# Substitutions in a minibinder against a Sphingomonas cell wall hydrolase

Target, the hydrolase or possibly one domain of it: MADQPVSLAAAVATQAMPGTISDDLRCLATAIYHEAKGEPLIGQLGVAHVILNRTRSGRFPRTVCGVVTQPGQFSFVRAGHMTSPGEGNKAYRTALSVAQLAMADKAESPVAAALYFHATHVSPNWGRQRVATIGRHIFYR

Starting minibinder, 82 residues: MRRRLELDEFSEEDRRYLEVVARYLARQALREFPRASREEIENYVRDYKESSTKGILSKLTPEAFDEFVDRVFELYEELRRQ

The site centred on a target loop running from Gln70 to Ala79, together with the helix residues Glu35 and Arg54, a strand carrying Tyr116 and Phe117, and a loop bearing Trp126 and Arg128. The starting binder met this surface with helix 1, helix 2 and the loop after helix 2. All structures were computed, and each change in binding came from a prediction model's assessment of the interface, not from measurement.

## 1. Glycine 55 to histidine

Changing glycine 55 to histidine made the modelled interface deteriorate sharply. Gly55, in the binder's loop, had only grazed target Gly72 and Gln73, and the variant could not be placed reliably. The position may lack room for a side chain, or need a backbone shape that glycine adopts easily. The starting design remained the current lead.

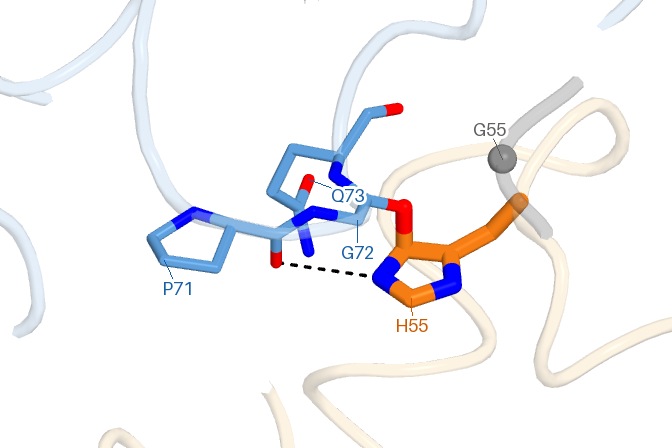
Glycine 55 to histidine, with the old residue gray, the new side chain orange, and target Pro71, Gly72 and Gln73 blue. Throughout, dashed lines are the polar contacts of just the one model drawn; the description keeps to bonds found in a majority of the models.

## 2. Serine 58 to leucine

Serine 58 to leucine left predicted binding essentially unchanged and was not adopted in this step. Neither side chain at this loop position held a lasting contact with the target. Binder Ser51 came to rest against target Tyr116, and binder Thr53 against target Phe117, without evident benefit.

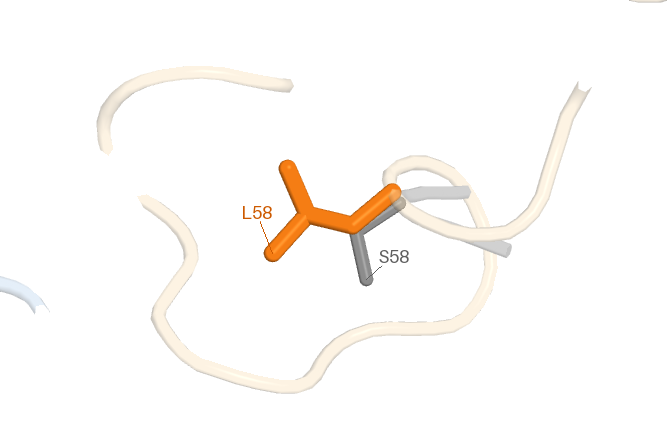
Serine 58 to leucine, with no target residue near enough to draw.

## 3. Valine 21 to leucine

With valine 21 changed to leucine, the binder was predicted to bind far more weakly, and valine was retained. Val21, in helix 1, had rested on target Pro71, whereas the variant had no dependable binding position. Both residues are hydrophobic, so the longer leucine probably fitted poorly against the proline ring.

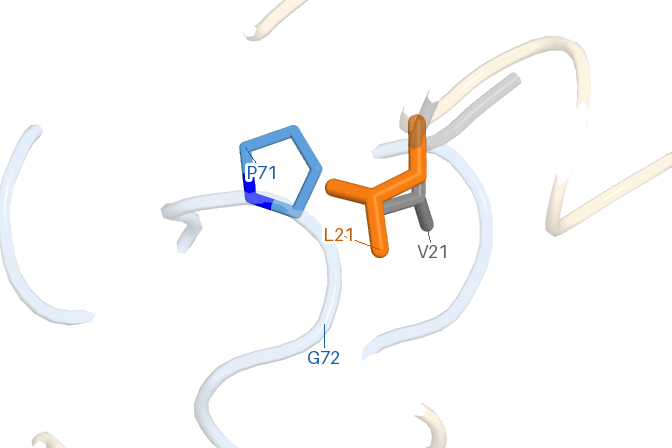
Valine 21 to leucine beside target Pro71 and Gly72.

## 4. Tyrosine 48 to aspartate

The substitution of tyrosine 48 to aspartate caused a large deterioration in the modelled interface and was discarded. From helix 2, Tyr48 had lain against target Gln70, Pro71 and Gln73, hydrogen bonding to the Pro71 backbone and, through its own backbone, to Gln73. No convincing complex emerged with aspartate, whose short, charged side chain presumably could not cover this surface.

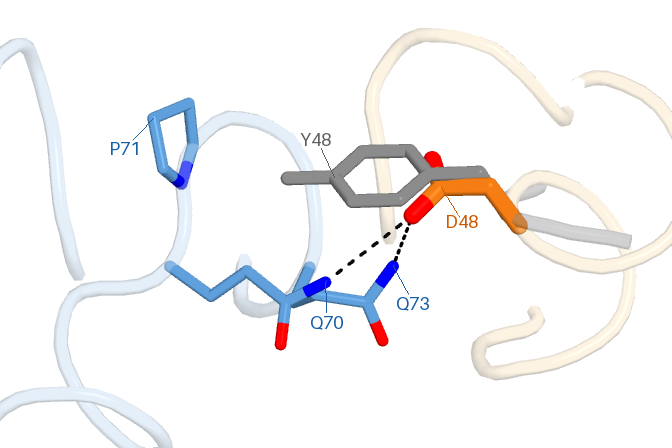
Tyrosine 48 to aspartate with target Gln70, Pro71 and Gln73.

## 5. Tyrosine 24 to asparagine

Tyrosine 24 to asparagine gave a variant predicted to bind more weakly, so the current lead stood. Tyr24, in helix 1, had joined binder Val21 and Tyr48 around target Pro71. With the small, polar asparagine the binder's placement became uncertain, consistent with losing the favorable contact that aromatic rings often make with proline.

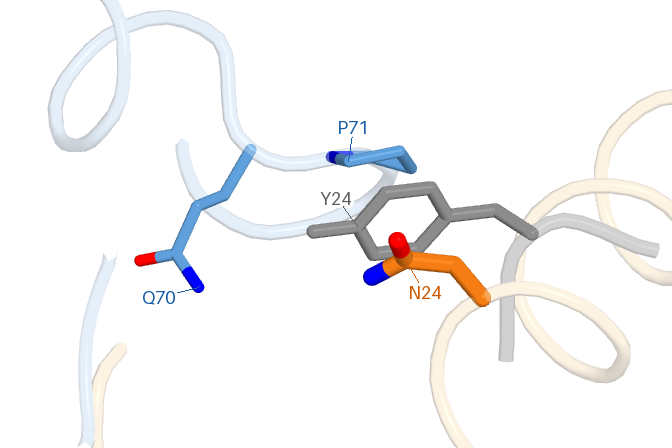
Tyrosine 24 to asparagine near target Gln70 and Pro71.

## 6. Lysine 54 to serine

When lysine 54 was changed to serine, the modelled interface improved, and this variant became the current lead. Lys54, in the binder's loop, had formed a salt bridge with target Glu35. Ser54 instead hydrogen bonded to Glu35 and to both the side chain and backbone of target Ser75. A short hydroxyl group seemed to suit this polar patch better than a long, flexible cation, even though binder Tyr48 lost its packing against target Pro71.

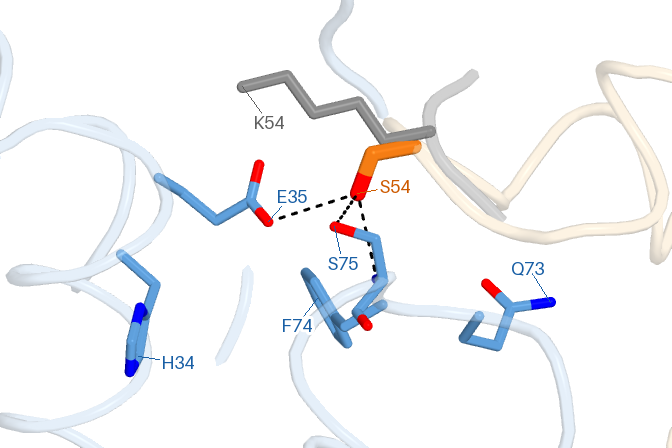
Lysine 54 to serine among target His34, Glu35, Gln73, Phe74 and Ser75.

## 7. Tyrosine 48 to glutamine

Tyrosine 48 to glutamine weakened predicted binding relative to the new lead and was dropped. Gln48 kept the hydrogen bond from its backbone to target Gln73, but lost tyrosine's packing on that residue and its bond to the target Pro71 backbone. A new contact between binder Val21 and target Gly72 apparently did not make up for the missing ring and hydroxyl.

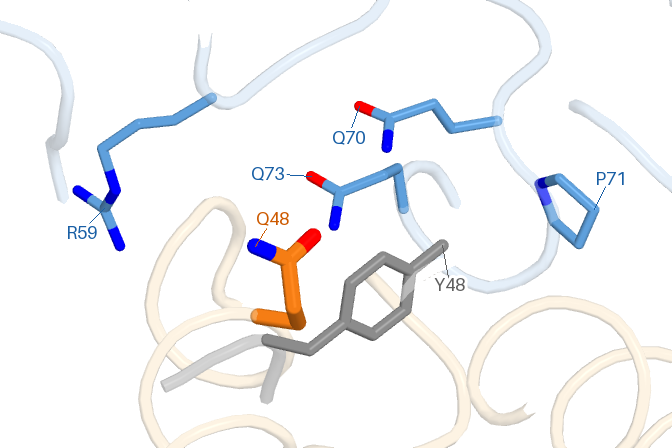
Tyrosine 48 to glutamine with target Arg59, Gln70, Pro71 and Gln73.

## 8. Glutamate 50 to threonine

On changing glutamate 50 to threonine, the modelled interface deteriorated, and glutamate stayed. Both side chains leaned on target Trp126 from helix 2, but binder Ser54 lost its hydrogen bond to the target Ser75 backbone. Threonine branches close to the backbone and is less suited to helices, so it may have disturbed the loop that follows.

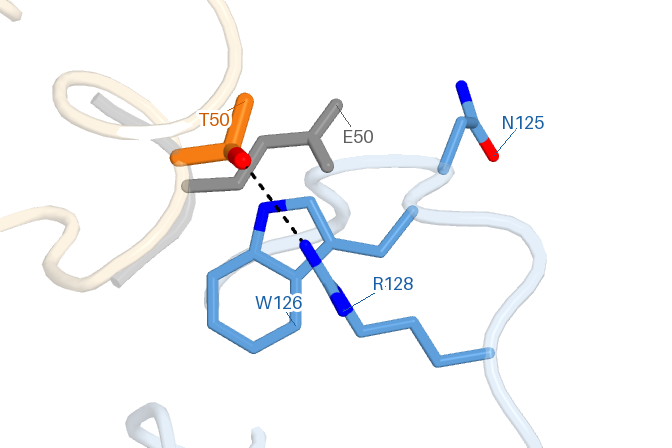
Glutamate 50 to threonine beside target Asn125, Trp126 and Arg128.

## 9. Glutamate 50 to alanine

Glutamate 50 to alanine made little difference to predicted binding and was not carried forward. Ala50 still touched target Trp126, and the backbones of binder Ile56 and target Gly72 gained a hydrogen bond. The negative charge thus appeared dispensable, which suggested that threonine's cost had come from its shape.

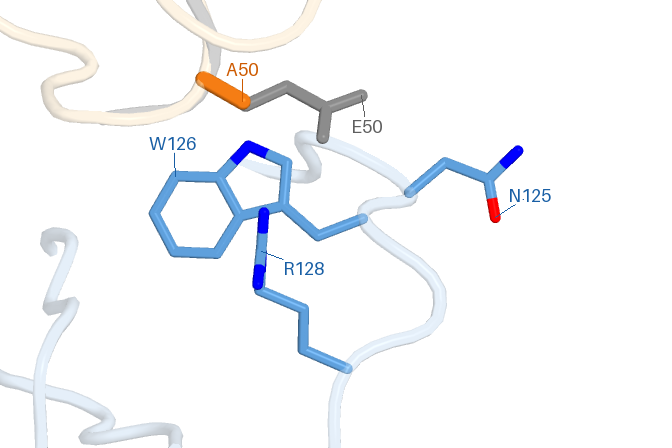
Glutamate 50 to alanine beside target Asn125, Trp126 and Arg128.

## 10. Leucine 57 to lysine

After leucine 57 was changed to lysine, the modelled interface was about as good as before, and the current lead was kept. In the binder's loop, Leu57 had only brushed target Gly72, while Lys57 lay against target Val122 and Trp126. Binder Val21 and Ser52 gained contacts with target Gly72, and binder Thr53 with target Gln73. However, binder Asp14 lost its salt bridge to target Arg78, and binder Tyr17 and Tyr48 lost hydrogen bonds to Gly72 and Gln73, respectively. The gains and losses seemed to cancel.

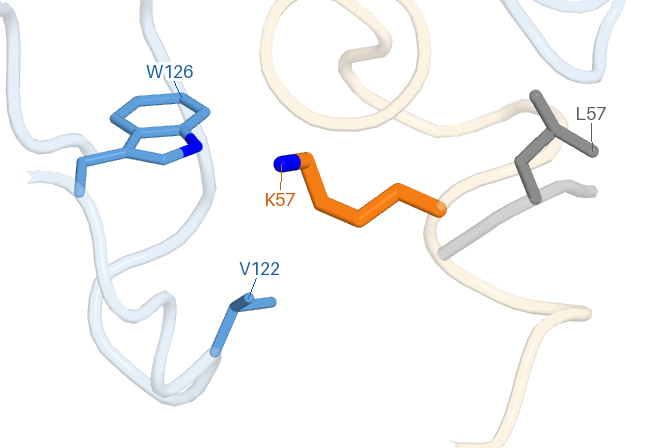
Leucine 57 to lysine near target Val122 and Trp126, with the old binder laid onto the new pose.

## 11. Isoleucine 56 to tyrosine

The isoleucine 56 to tyrosine variant was predicted to bind more weakly and was set aside. Ile56, in the loop, had made only marginal contact with target Gly72, and Tyr56 formed a backbone hydrogen bond with it. Meanwhile, binder Tyr17 shifted its packing from target Gly72 to Ala79, and binder Ser54 lost its bond to the target Ser75 backbone. The larger ring may have displaced contacts worth more than those it brought.

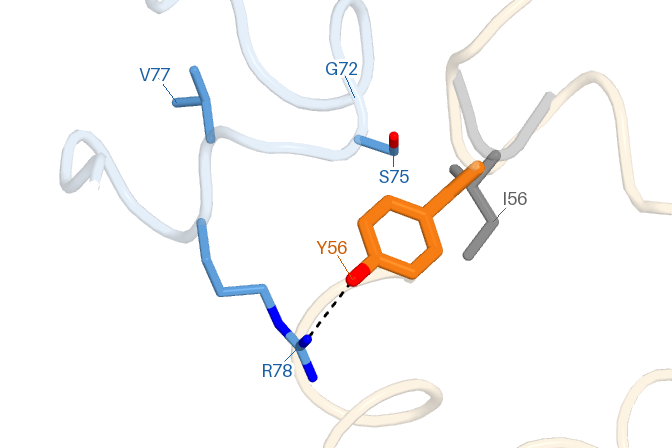
Isoleucine 56 to tyrosine with target Gly72, Ser75, Val77 and Arg78.

## 12. Serine 52 to aspartate

Serine 52 to aspartate made the modelled interface deteriorate severely and was rejected. Ser52, at the start of the binder's loop, had nestled against target Gln73 and hydrogen bonded to its backbone. The variant found no reliable position on the target. Aspartate cannot donate a side-chain hydrogen bond as serine does, and its charge may have been costly in so close a contact.

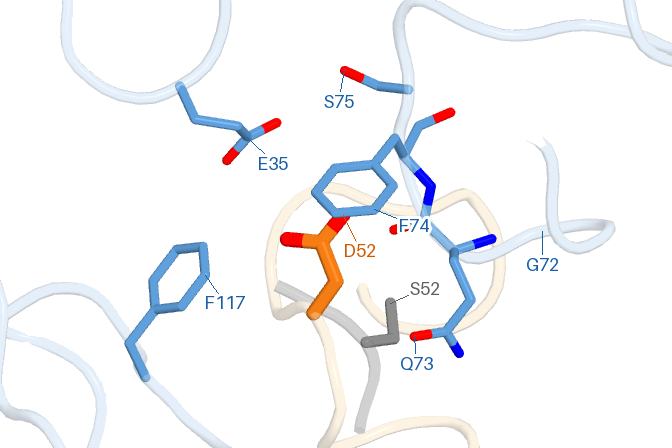
Serine 52 to aspartate among target Glu35, Gly72, Gln73, Phe74, Ser75 and Phe117.

## 13. Tyrosine 17 to proline

Changing tyrosine 17 to proline led to weaker predicted binding, so tyrosine was retained. Tyr17, in helix 1, had lain against target Gly72 and Arg78 and hydrogen bonded to the Gly72 backbone. Pro17 made no persistent contact, and the salt bridge from binder Asp14 to Arg78 also disappeared, although binder Ile56 gained contacts with Gly72. Besides removing the aromatic ring, proline may have distorted the helix.

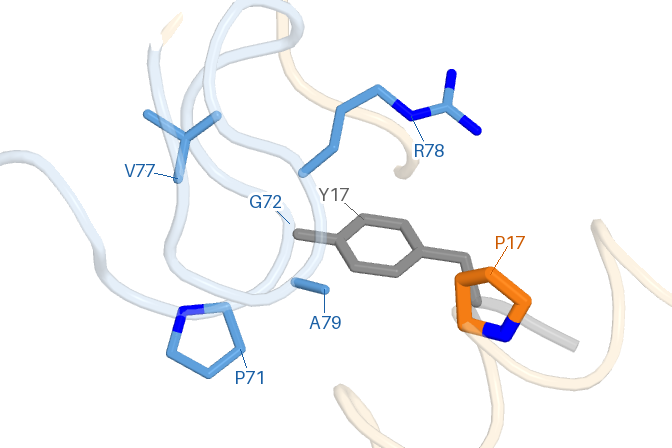
Tyrosine 17 to proline with target Pro71, Gly72, Val77, Arg78 and Ala79.

## 14. Tyrosine 48 to valine

With tyrosine 48 changed to valine, the binder was predicted to bind much more weakly, and the substitution was dropped. Tyr48 had hydrogen bonded to target Pro71 and Gln73 and rested on the latter; the variant could not be positioned with confidence. Together with the aspartate and glutamine results, this suggested that neither polarity nor hydrophobicity alone could replace tyrosine's reach and shape.

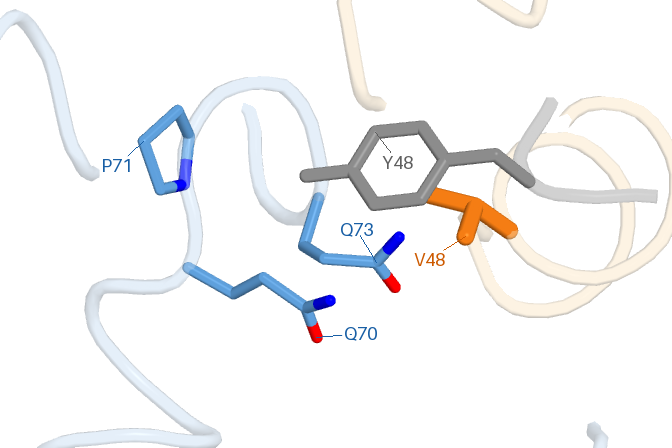
Tyrosine 48 to valine with target Gln70, Pro71 and Gln73.

## 15. Serine 58 to leucine

Serine 58 to leucine, now made in the design carrying Ser54, improved the modelled interface and joined the current lead. As in step 2, neither residue engaged the target steadily, so the contacts did not explain the gain. The earlier neutral result could reflect a dependence on the rest of the loop, or variability in the prediction.

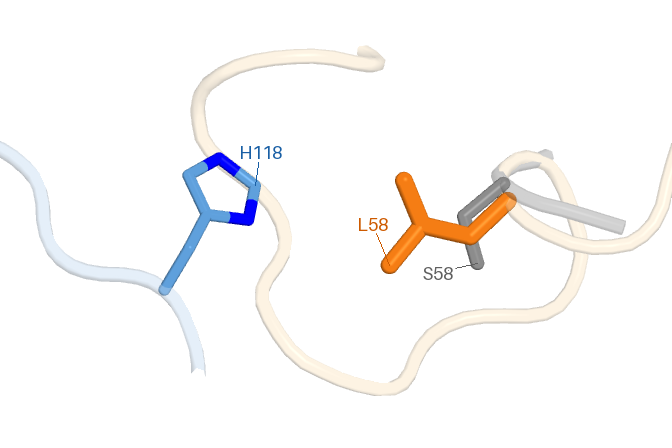
Serine 58 to leucine with target His118.

## 16. Serine 51 to tyrosine

Following the substitution of serine 51 to tyrosine, the modelled interface deteriorated, and serine was kept. At the end of helix 2, Ser51 had touched target Phe60 and Tyr116 and hydrogen bonded to target Gln73 and, through its backbone, Arg54. Tyr51 retained only the Arg54 and Tyr116 contacts. The binder's loop gained contacts with target Gln73 and Phe74, but binder Asp47 and Glu50 lost salt bridges to target Arg128, and binder Tyr48 came away from target Gln70. The ring was probably too bulky for this position.

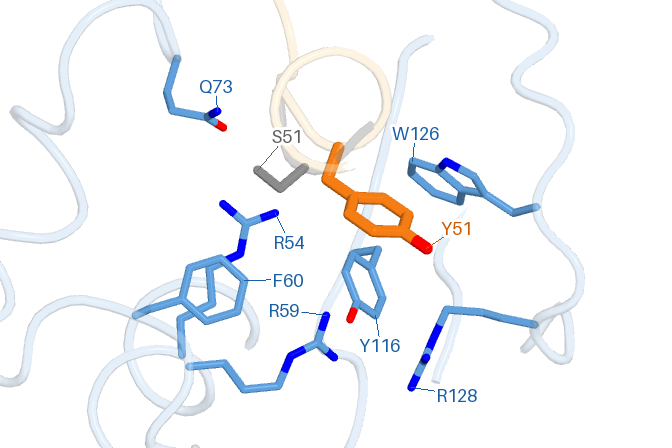
Serine 51 to tyrosine among target Arg54, Phe60, Gln73, Tyr116 and Arg128.

## 17. Threonine 53 to proline

The threonine 53 to proline variant was predicted to bind more tightly and became the current lead. In the binder's loop, Thr53 had hydrogen bonded to target Glu35 and touched target Phe117. Pro53 gave up that bond and sat against both Phe74 and Phe117 of the target. Its nonpolar ring plausibly suited these aromatic residues and stiffened the loop. The gain came despite lost contacts from binder Tyr48, Glu50 and the Ser52 backbone to target Gln70, Arg128 and Gln73, respectively.

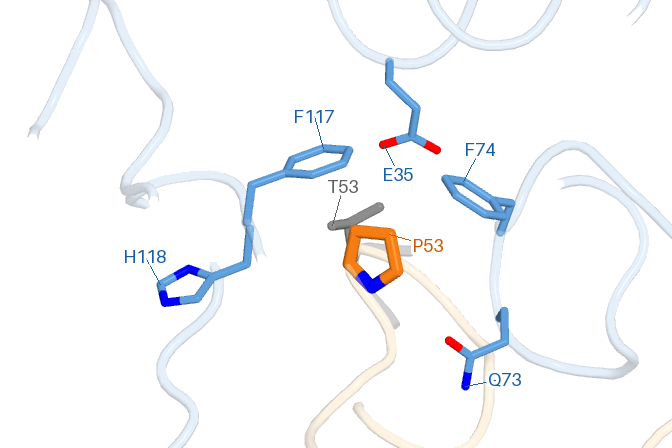
Threonine 53 to proline with target Glu35, Gln73, Phe74, Phe117 and His118.

## The final design and the target's preferences

Best design overall: MRRRLELDEFSEEDRRYLEVVARYLARQALREFPRASREEIENYVRDYKESSPSGILLKLTPEAFDEFVDRVFELYEELRRQ

This design combined lysine 54 to serine, serine 58 to leucine and threonine 53 to proline, and was predicted to bind far more tightly than the starting minibinder.

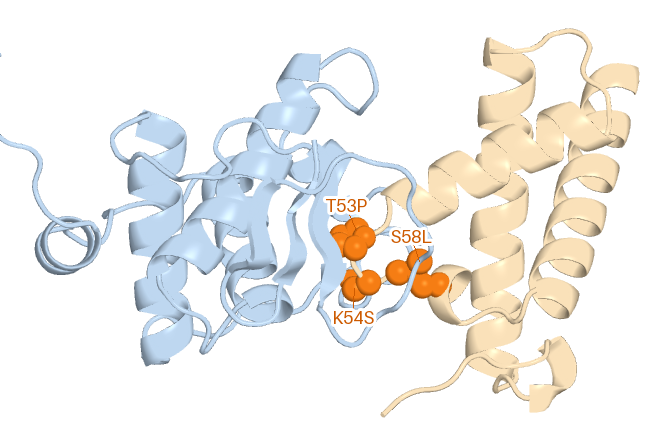
The final complex, with the target pale blue, the binder pale orange and the side chains that differ from the start as orange spheres.

The predictions favored a binder that enclosed the target's Pro71 to Gln73 segment, using tyrosines at binder positions 17, 24 and 48 and a compact valine at 21. Acidic residues flanked this core, with binder Glu13 and Asp14 paired with target Arg78 and binder Asp47 with target Arg128, though these positions were never varied. Binder position 50, against target Trp126, accepted glutamate or alanine but fared worse with threonine.

From binder positions 51 to 55, the predictions favored small residues: serines at 51 and 52 bonding to target Gln73, proline at 53 against target Phe74 and Phe117, serine at 54 bonding to target Glu35 and Ser75, and glycine at 55. Leucine at 58 helped in the Ser54 design for no evident structural reason. The models disfavored added bulk at binder positions 21, 51, 55 and 56, aspartate at 52, and every replacement tried for the interface tyrosines.